The surface covered by this binder is mostly helical, with a few loop residues at its edges, and it mixes hydrophobic side chains with polar and charged ones. It belongs to a bacterial protein of the SRPBCC family, and the binder is a nanobody of 126 residues.

Target sequence: MPLTLFQGLTSPEQVLSPHRLAREQIVPIPLECVFDFFADAGNLESITPPWLNFRIVTPRPIEMRQGTLIDYVIRWSGIPLRWRTEIREWNPPHKFVDVQLIGPYRLWHHLHEFEECEVGGKPATRMRDVVHYALPATGVSWLAHDLVVRKDLGRIFDFRRDAIDACFGMKGGDANQRIHAQNNA

Starting nanobody: EVQLQASGGGLVQAGGSLRLSCAASGRTLKFFSTAWFRQAPGKEREFVTAIGWIDGSTSYTDSVKGRFTISRDNAKNTVYLEMNSLKPEDTAVYYCATTIAGNPSPSSFDRFKTYWGQGTQVTVSS

A model of the two together, with the target as the first chain:
Amino acid sequence: MPLTLFQGLTSPEQVLSPHRLAREQIVPIPLECVFDFFADAGNLESITPPWLNFRIVTPRPIEMRQGTLIDYVIRWSGIPLRWRTEIREWNPPHKFVDVQLIGPYRLWHHLHEFEECEVGGKPATRMRDVVHYALPATGVSWLAHDLVVRKDLGRIFDFRRDAIDACFGMKGGDANQRIHAQNNA
Amino acid sequence: EVQLQASGGGLVQAGGSLRLSCAASGRTLKFFSTAWFRQAPGKEREFVTAIGWIDGSTSYTDSVKGRFTISRDNAKNTVYLEMNSLKPEDTAVYYCATTIAGNPSPSSFDRFKTYWGQGTQVTVSS
């Protein structure tokens, strides 16, 4: 692992005050279809921003289950980073958790939740992402967080939100709102 | 990575028919919308038709409506373009392309990473 930076703490309770990012999003697709989309690890590549040059290096096919390890490489601010993810929990069709075992964070714990709901009387899915993370302990880690990491993560998850909306045919929380998916049908 | 192989082009007389195939490997097309684009000599590449993955909805540029039909066979991981009543103006290199966006819109193929096949030549003689 020539680009490994840190040991992965894997639970938010192991860090006194981890940072938190939370997103919620409603898509007009039944729960099982949404979960099946996320159960294909290659689809995660497709919703990651292109500027990260995200590439899964674990040989395919990848069977998603509790304990599955996924290795990938990204370029963040031009720096190649190796990242090893473990699927810590796998509770289809409602929940999974991925954690960083090896990578640039001191802690990365990403909860994915999926709940049935309705939009316009039709089946839909409420998706929730909660990331707890912490940077490596350095004399300037707080400033790096506020100046760079928080902003970059915000942009990454904004892209992810928009990509998911486009994949599933609508923009955030409103099944009747159309932007790209149906204007030429 | 998705790899696309377009085939089925050829020379045909006006009024004739051709069927193009776009076979995918590397990943299933289950979560991908697939489109055909074409490029005639001296012109920019233009959208022809697309099929979306969510509900199988289709979109066609006006000049091919009623003559062309796009379809998908998930078991063969292949998208087809049936071209009927061909005109000399349909002469072009035809490219298939796929993207993760669920609805069949030309803008979807600019917005996300798009996987392109190599082109197949369609020539319609008068």
């Amino acid at each position: 692992m020539p680009l490994t930076l840190f040991q992965g703490l894997t639970s938010p309770e192991q860090v006194l005050s981890p940072h938190r990012l939370a997103r919620e999003q409603i898509v007009p697709i039944p729960l099982e279809c949404v979960f099946d989309f996320f159960a294909d690890a290659g689809n995660l590549e497709s919703i990651t921003p292109p500027w990260l040059n995200f590439r899964i290096v674990t040989p395919r096919p990848i069977e998603m289950r509790q304990g599955t390890l996924i290795d990938y490489v990204i370029r963040w601010s031009g720096i190649p980073l190796r990242w090893r993810t473990e699927i810590r929990e796998w509770n289809p069709p409602h929940k999974f958790v991925d954690v960083q075992l090896i990578g640039p964070y001191r802690l990365w714990h990403h909860l994915h939740e999926f709940e049935e709901c309705e939009v316009g009387g039709k089946p839909a899915t409420r998706m929730r992402d909660v990331v707890h993370y912490a940077l490596p302990a350095t004399g300037v880690s707080w400033l790096a967080h506020d100046l760079v990491v928080r902003k970059d993560l915000g942009r990454i998850f904004d892209f992810r939100r928009d990509a998911i909306d486009a994949c599933f045919g609508m923009k955030g929380g409103d099944a009747n709102q159309r932007i790209h998916a149906q204007n030429n049908a | 990575e998705v790899q696309l192989q377009a085939s089925g082009g050829g020379l045909v007389q006006a009024g004739g028919s051709l069927r193009l195939s776009c076979a995918a490997s590397g990943r299933t097309l289950k979560f991908f919308s697939t489109a055909w684009f074409r490029q005639a000599p001296g012109k920019e590449r233009e959208f022809v038709t697309a099929i979306g993955w969510i509900d199988g909805s289709t979109s066609y540029t006006d000049s091919v409506k009623g003559r062309f039909t796009i379809s998908r066979d998930n078991a063969k991981n292949t998208v087809y373009l049936e071209m009927n009543s061909l005109k000399p103006e349909d002469t072009a290199v035809y490219y298939c392309a796929t993207t993760i966006a669920g609805n069949p819109s030309p803008s979807s193929f600019d917005r996300f990473k798009t996987y392109w096949g190599q082109g197949t030549q369609v020539t319609v003689s008068s």

All the structures and outcomes described here come from computation, and none has been checked in the laboratory. Residues are numbered sequentially along each chain, without an antibody numbering scheme.

At the start, all three of the nanobody's binding loops meet the target. In CDR1, Arg27 hydrogen-bonds to target Gly42 and Asn43, and Phe31 lies against target Asp36 and Phe37. In CDR2, Trp53 and Ile54 meet target Phe168. CDR3, through Ile100, Gly102 and Phe112, covers the region around target Ala166 and Cys167. Each trial mutates the parent sequence, meaning the best design so far, and only an improvement is carried forward.

Trial 1 puts serine in place of Gly102 in CDR3, which is predicted to impair binding. The glycine's backbone hydrogen-bonds to the backbone of target Ala166 and Cys167, whereas the serine variant cannot be placed reliably on the target. The loop, with its present neighboring residues, may have trouble accommodating a side chain here.

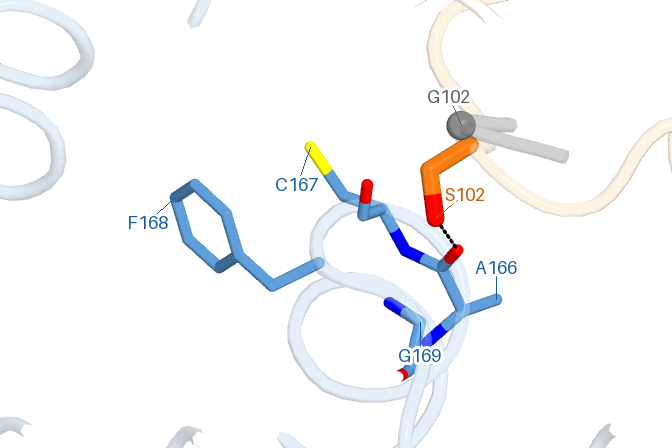
Serine in place of Gly102, near target Ala166 to Gly169, with the old residue in gray, the new one in orange and the target's residues in blue. These views use one predicted model apiece and draw its polar contacts as dashes; only those that persist from model to model count as bonds in the text.

In trial 2, alanine in place of Ser59 leaves predicted binding essentially unchanged. Neither residue at this CDR2 position keeps up a contact with the target, so the hydroxyl appears dispensable.

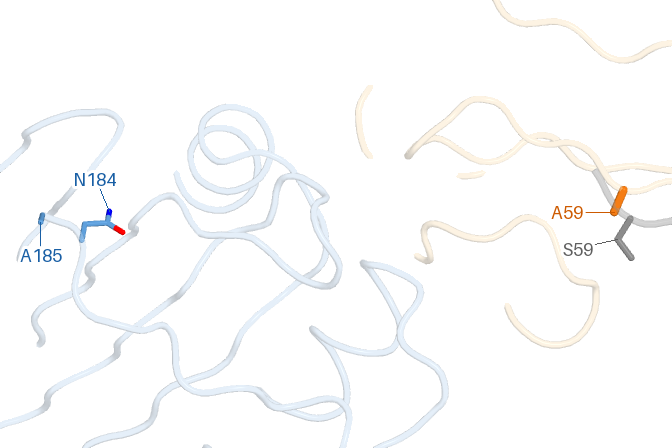
Alanine in place of Ser59, with target Asn184 and Ala185.

Trial 3, with arginine in place of Ile100, gives a far poorer predicted binder. This CDR3 isoleucine rests against target Phe37, Ser46 and Cys167, and no dependable binding arrangement emerges with arginine. A long, charged side chain is probably ill suited to this largely nonpolar spot.

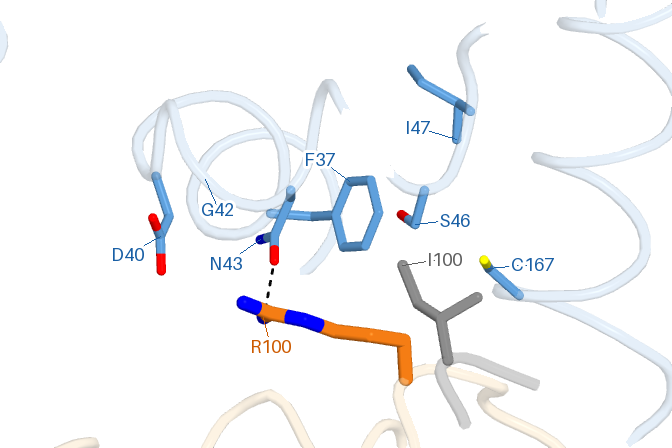
Arginine in place of Ile100, among target residues including Phe37, Ser46 and Cys167.

Trial 4 combines asparagine in place of Phe31 with leucine in place of Asn103, and it performs about as well as the parent sequence in silico. In CDR1, Asn31 keeps the contact with target Phe37 but loses Asp36. In CDR3, Leu103 sits against target Gly169, which the asparagine only grazes. The nanobody also shifts, bringing its Arg111 onto target Ala166. Gains and losses may cancel, or both mutations may be neutral.

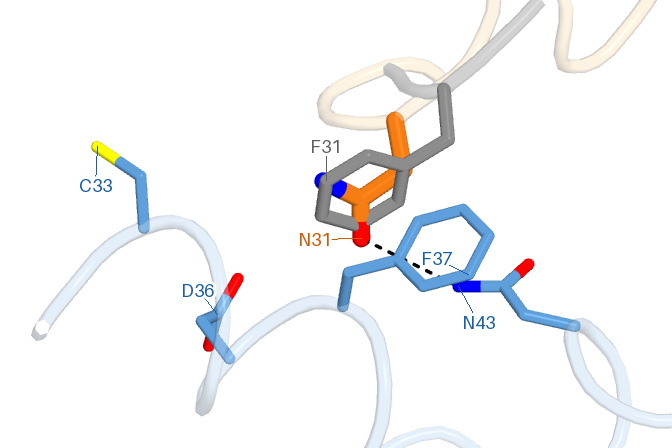
Asparagine in place of Phe31, with target Cys33, Asp36, Phe37 and Asn43.

Tyrosine in place of Trp53, in trial 5, is predicted to impair binding severely. The CDR2 tryptophan leans on target Phe168, and the variant's position on the target is uncertain. The smaller, more polar ring may fail to reproduce that packing or to support the shape of the loops.

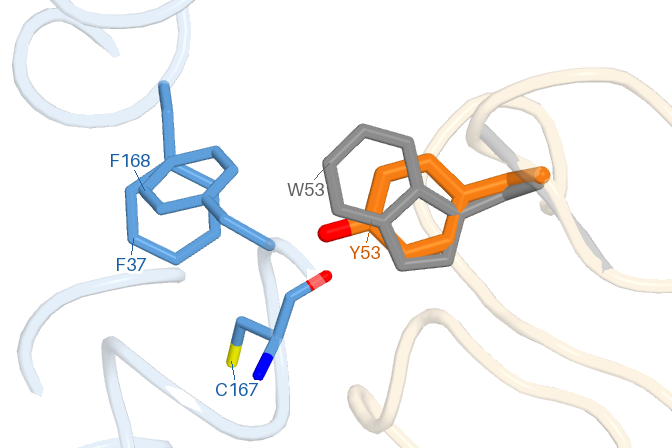
Tyrosine in place of Trp53, overlaid on the parent's pose, with target Phe37, Cys167 and Phe168.

Trial 6 puts proline in place of Ile100, and the variant underperforms in silico. The isoleucine's contacts with target Phe37, Ser46 and Cys167 give way to an ill-defined complex. Proline is nonpolar, but it reaches less far and constrains the backbone, which suggests that shape matters here as well as polarity.

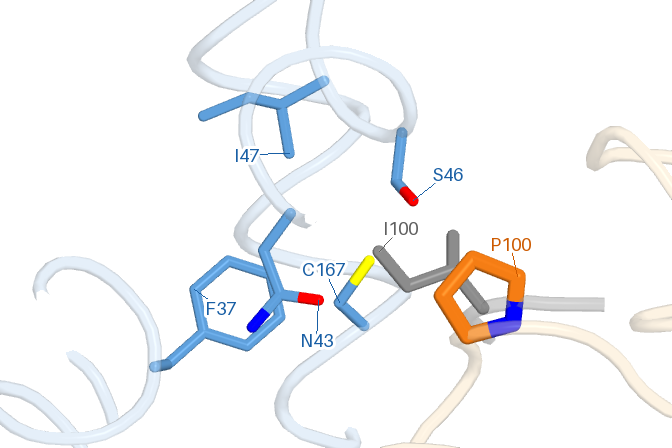
Proline in place of Ile100, near target Phe37, Ser46 and Cys167.

Trial 7 pairs glycine in place of Ala101 with serine in place of Gly102, and together they are predicted to improve binding. Binder position 101 makes only glancing contact before and after. Ser102 hydrogen-bonds to the backbone of target Cys167 through both its backbone and its hydroxyl, although the glycine's bond to target Ala166 is lost. As the nanobody shifts, its Asn103 bonds to the backbone of target Ala166 and Cys167, and its Arg111 reaches Ala166. Meanwhile, binder Arg27 and Trp53 lose their packing against target Gly42 and Phe168, respectively.

The same serine is unfavorable alone in trial 1, so its effect depends on context. A flexible glycine next door may let the loop accommodate it, though Gly101 is not tested alone. Both mutations enter the parent sequence.

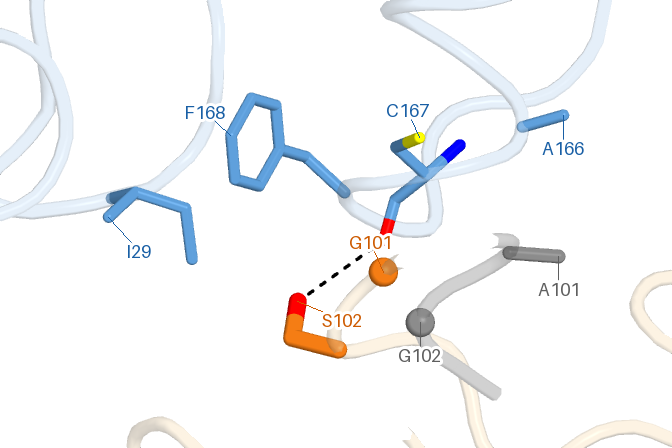
Glycine in place of Ala101 and serine in place of Gly102, with target Ile29 and Ala166 to Phe168.

With serine in place of Ile54, trial 8 yields a poorer predicted binder. The CDR2 isoleucine contacts target Ile29 and Phe168, while serine finds no lasting partner. The nanobody moves, and its Arg27 and Phe31 gain some contacts, but its Asn103 loses the bonds to target Ala166 and Cys167. Losing hydrophobic cover at position 54 is a plausible cause.

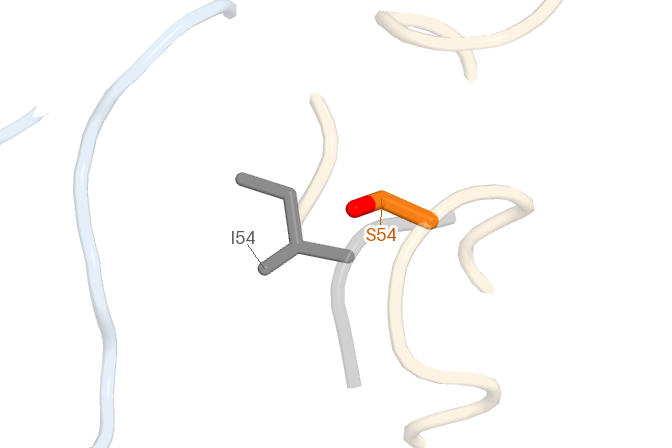
Serine in place of Ile54, with the parent overlaid on the variant's pose.

Trial 9 tries phenylalanine in place of Ile54, with no appreciable effect on predicted binding. The ring retains target Ile29 but not Phe168, and a shift in pose trades the bonds from binder Asn103 for new contacts from binder Arg27 and Ser102. Taken with trial 8, this suggests that hydrophobic bulk matters more here than exact shape. Ile54 stays.

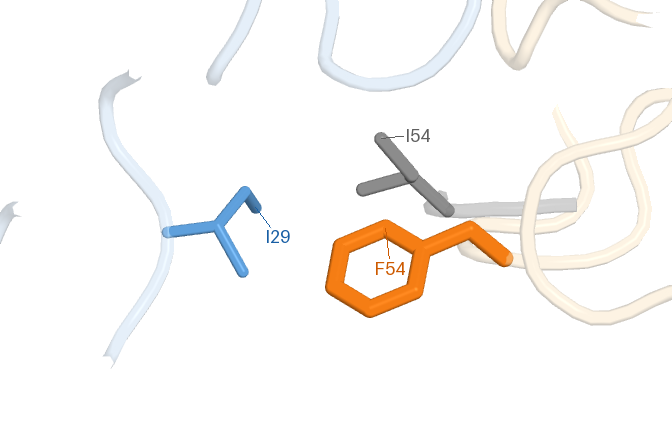
Phenylalanine in place of Ile54, beside target Ile29, with the parent overlaid on the variant's pose.

In trial 10, the design with tyrosine in place of Ser108 outperforms the parent sequence in silico. The CDR3 serine merely brushes target Ala166, whereas tyrosine packs against it. A broad ring can cover an alanine's methyl group, which may account for the gain. The pose also adjusts: binder Arg27 engages target Gly42, binder Phe31 exchanges target Asp36 for Cys167, and binder Asn103 lets go of target Ala166 and Cys167. Tyr108 is carried forward.

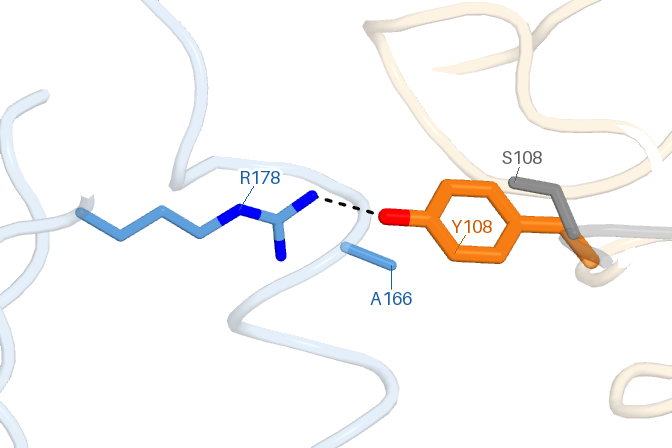
Tyrosine in place of Ser108, near target Ala166 and Arg178, with the parent overlaid on the variant's pose.

Trial 11 introduces tyrosine in place of Lys113 and is predicted to impair binding greatly. This CDR3 lysine forms a salt bridge with target Glu45, which a neutral tyrosine cannot do, and the variant has no well-defined placement. The charge pair is therefore likely to be an important anchor.

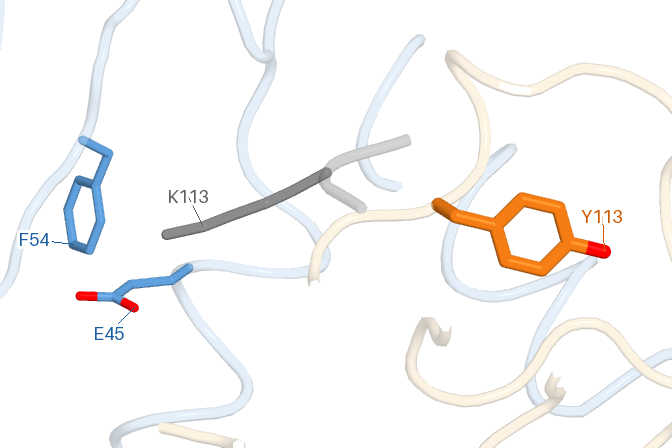
Tyrosine in place of Lys113, overlaid on the parent's pose, with target Glu45 and Phe54.

Threonine in place of Ser102 makes trial 12 a poorer predicted binder. In the current pose, both residues bond backbone to backbone with target Ala166, but the side-chain hydrogen bond moves from the backbone of target Cys167 to that of Gly169. Threonine's extra methyl group may steer the hydroxyl into a less favorable position.

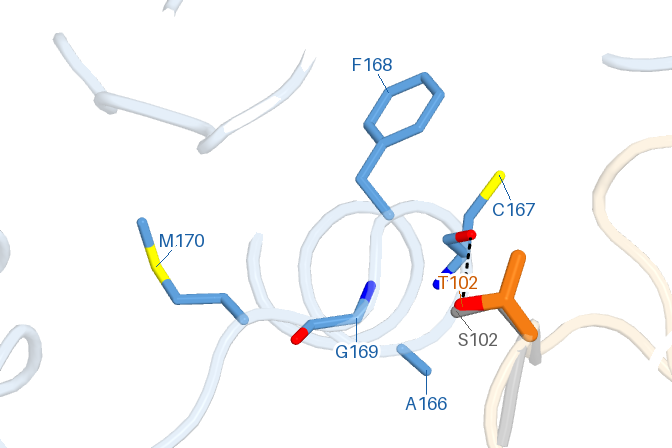
Threonine in place of Ser102, with target Ala166 to Met170.

Trial 13 has valine in place of Ile100 and alanine in place of Gly101, and it underperforms by a wide margin in silico. Ile100 now contacts target Ser46, Ala163 and Cys167, of which the shorter valine keeps only Ser46. Binder position 101 still just skims the target, and new contacts from binder Phe31 and Trp53 do not make up the difference. The cause could be lost packing, a return to the Ala101 and Ser102 pairing of trial 1, or both.

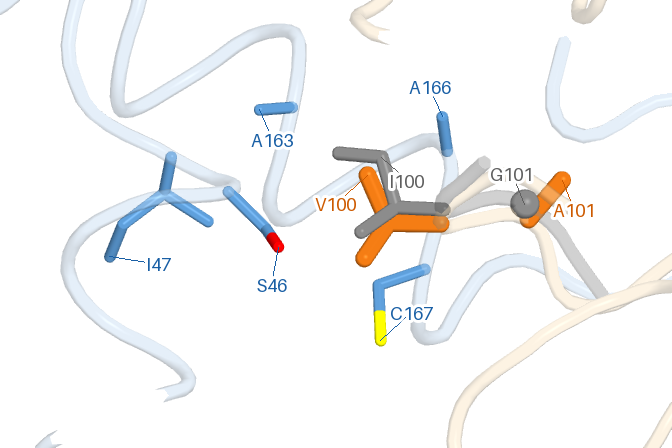
Valine in place of Ile100 and alanine in place of Gly101, near target Ser46, Ala163, Ala166 and Cys167.

Trial 14 puts tyrosine in place of Phe112, producing a better predicted binder. Both rings at this CDR3 position lie against target Phe159, Ala163 and Ala166, and the phenylalanine also touches target Asp162. The added hydroxyl shows no hydrogen bond to the target, so the contacts leave the gain unexplained. Tyr112 joins the parent sequence.

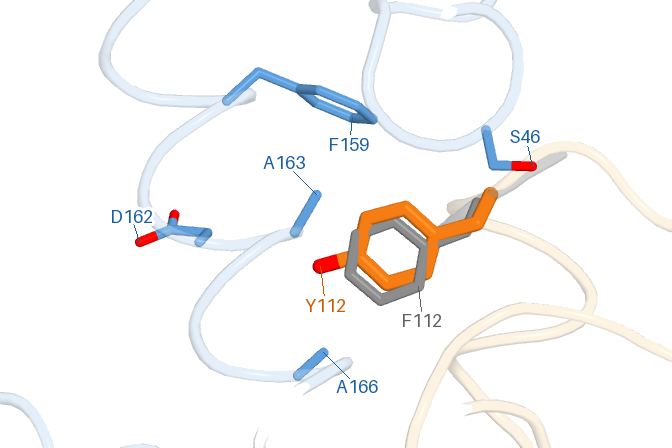
Tyrosine in place of Phe112, near target Phe159, Asp162, Ala163 and Ala166.

In trial 15, tyrosine in place of Gly101 is predicted to impair binding sharply. The glycine makes only faint contact with target Ala166 and Cys167, and no trustworthy complex is found with tyrosine. Faint contact need not mean spare room: the ring may crowd the interface, or the loop may need glycine's flexibility.

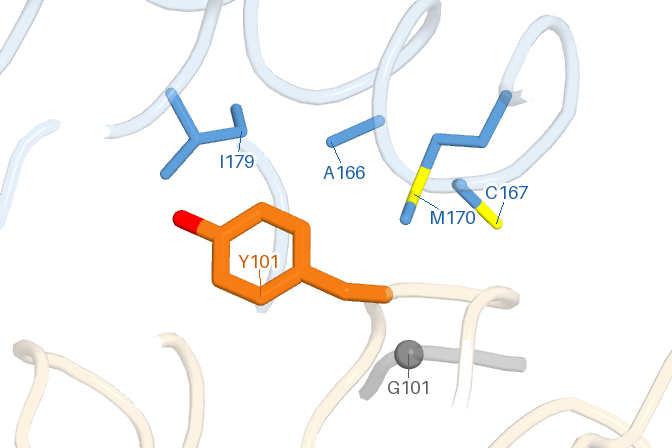
Tyrosine in place of Gly101, with target Ala166, Cys167, Met170 and Ile179.

Trial 16 alters CDR1 with isoleucine in place of Arg27 and serine in place of Phe31, and the result is a much poorer predicted binder. Arg27 lies along target Asp40, Gly42 and Asn43, hydrogen-bonding to the Gly42 backbone and to Asn43, while Phe31 sits against target Ile29, Cys167 and Phe168. The variant cannot be positioned with any certainty. Isoleucine has no side-chain donors and serine offers little nonpolar surface, so either mutation could be responsible.

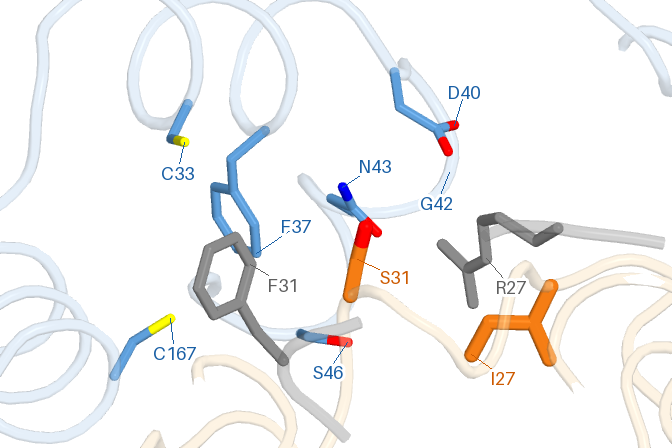
Isoleucine in place of Arg27 and serine in place of Phe31, near target Phe37, Asp40, Gly42, Asn43 and Cys167.

The best design overall comes from trial 14 and is a far better predicted binder than the starting nanobody. It carries Gly101, Ser102, Tyr108 and Tyr112, all in CDR3.

Final nanobody: EVQLQASGGGLVQAGGSLRLSCAASGRTLKFFSTAWFRQAPGKEREFVTAIGWIDGSTSYTDSVKGRFTISRDNAKNTVYLEMNSLKPEDTAVYYCATTIGSNPSPSYFDRYKTYWGQGTQVTVSS

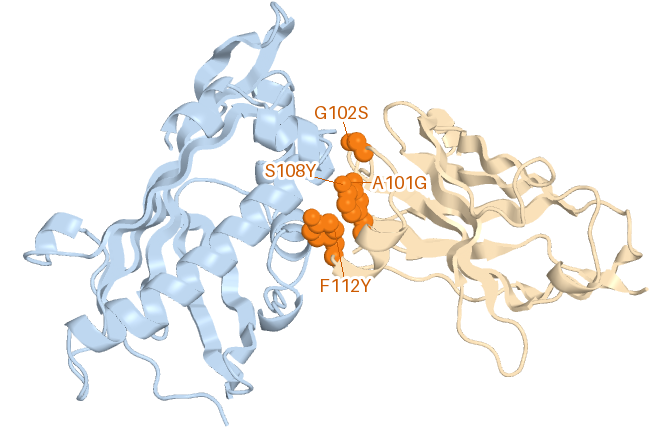
The whole final complex, with the target in pale blue, the nanobody in pale orange and the side chains that differ from the start as orange spheres.

Against this target, the predictions favor a CDR3 that covers the target helix from Phe159 to Cys167 with nonpolar surface and hydrogen-bonds to the backbone at its end. On the binder, that means isoleucine at 100, glycine at 101 paired with serine at 102, tyrosines at 108 and 112, and a lysine at 113 to pair with target Glu45. In CDR2 they favor a hydrophobic residue at 54 and, at least in the starting design, tryptophan over tyrosine at 53, although neither position is a steady contact in the final complex. In CDR1, Arg27 supplies hydrogen bonds and Phe31 supplies packing, but their separate importance is unresolved.

The predictions disfavor arginine or proline at binder position 100, a bulky ring at 101, threonine at 102, Ser102 next to Ala101, a small polar residue at 54, loss of the positive charge at 113, and stripping CDR1 of both its arginine and its aromatic ring at 31.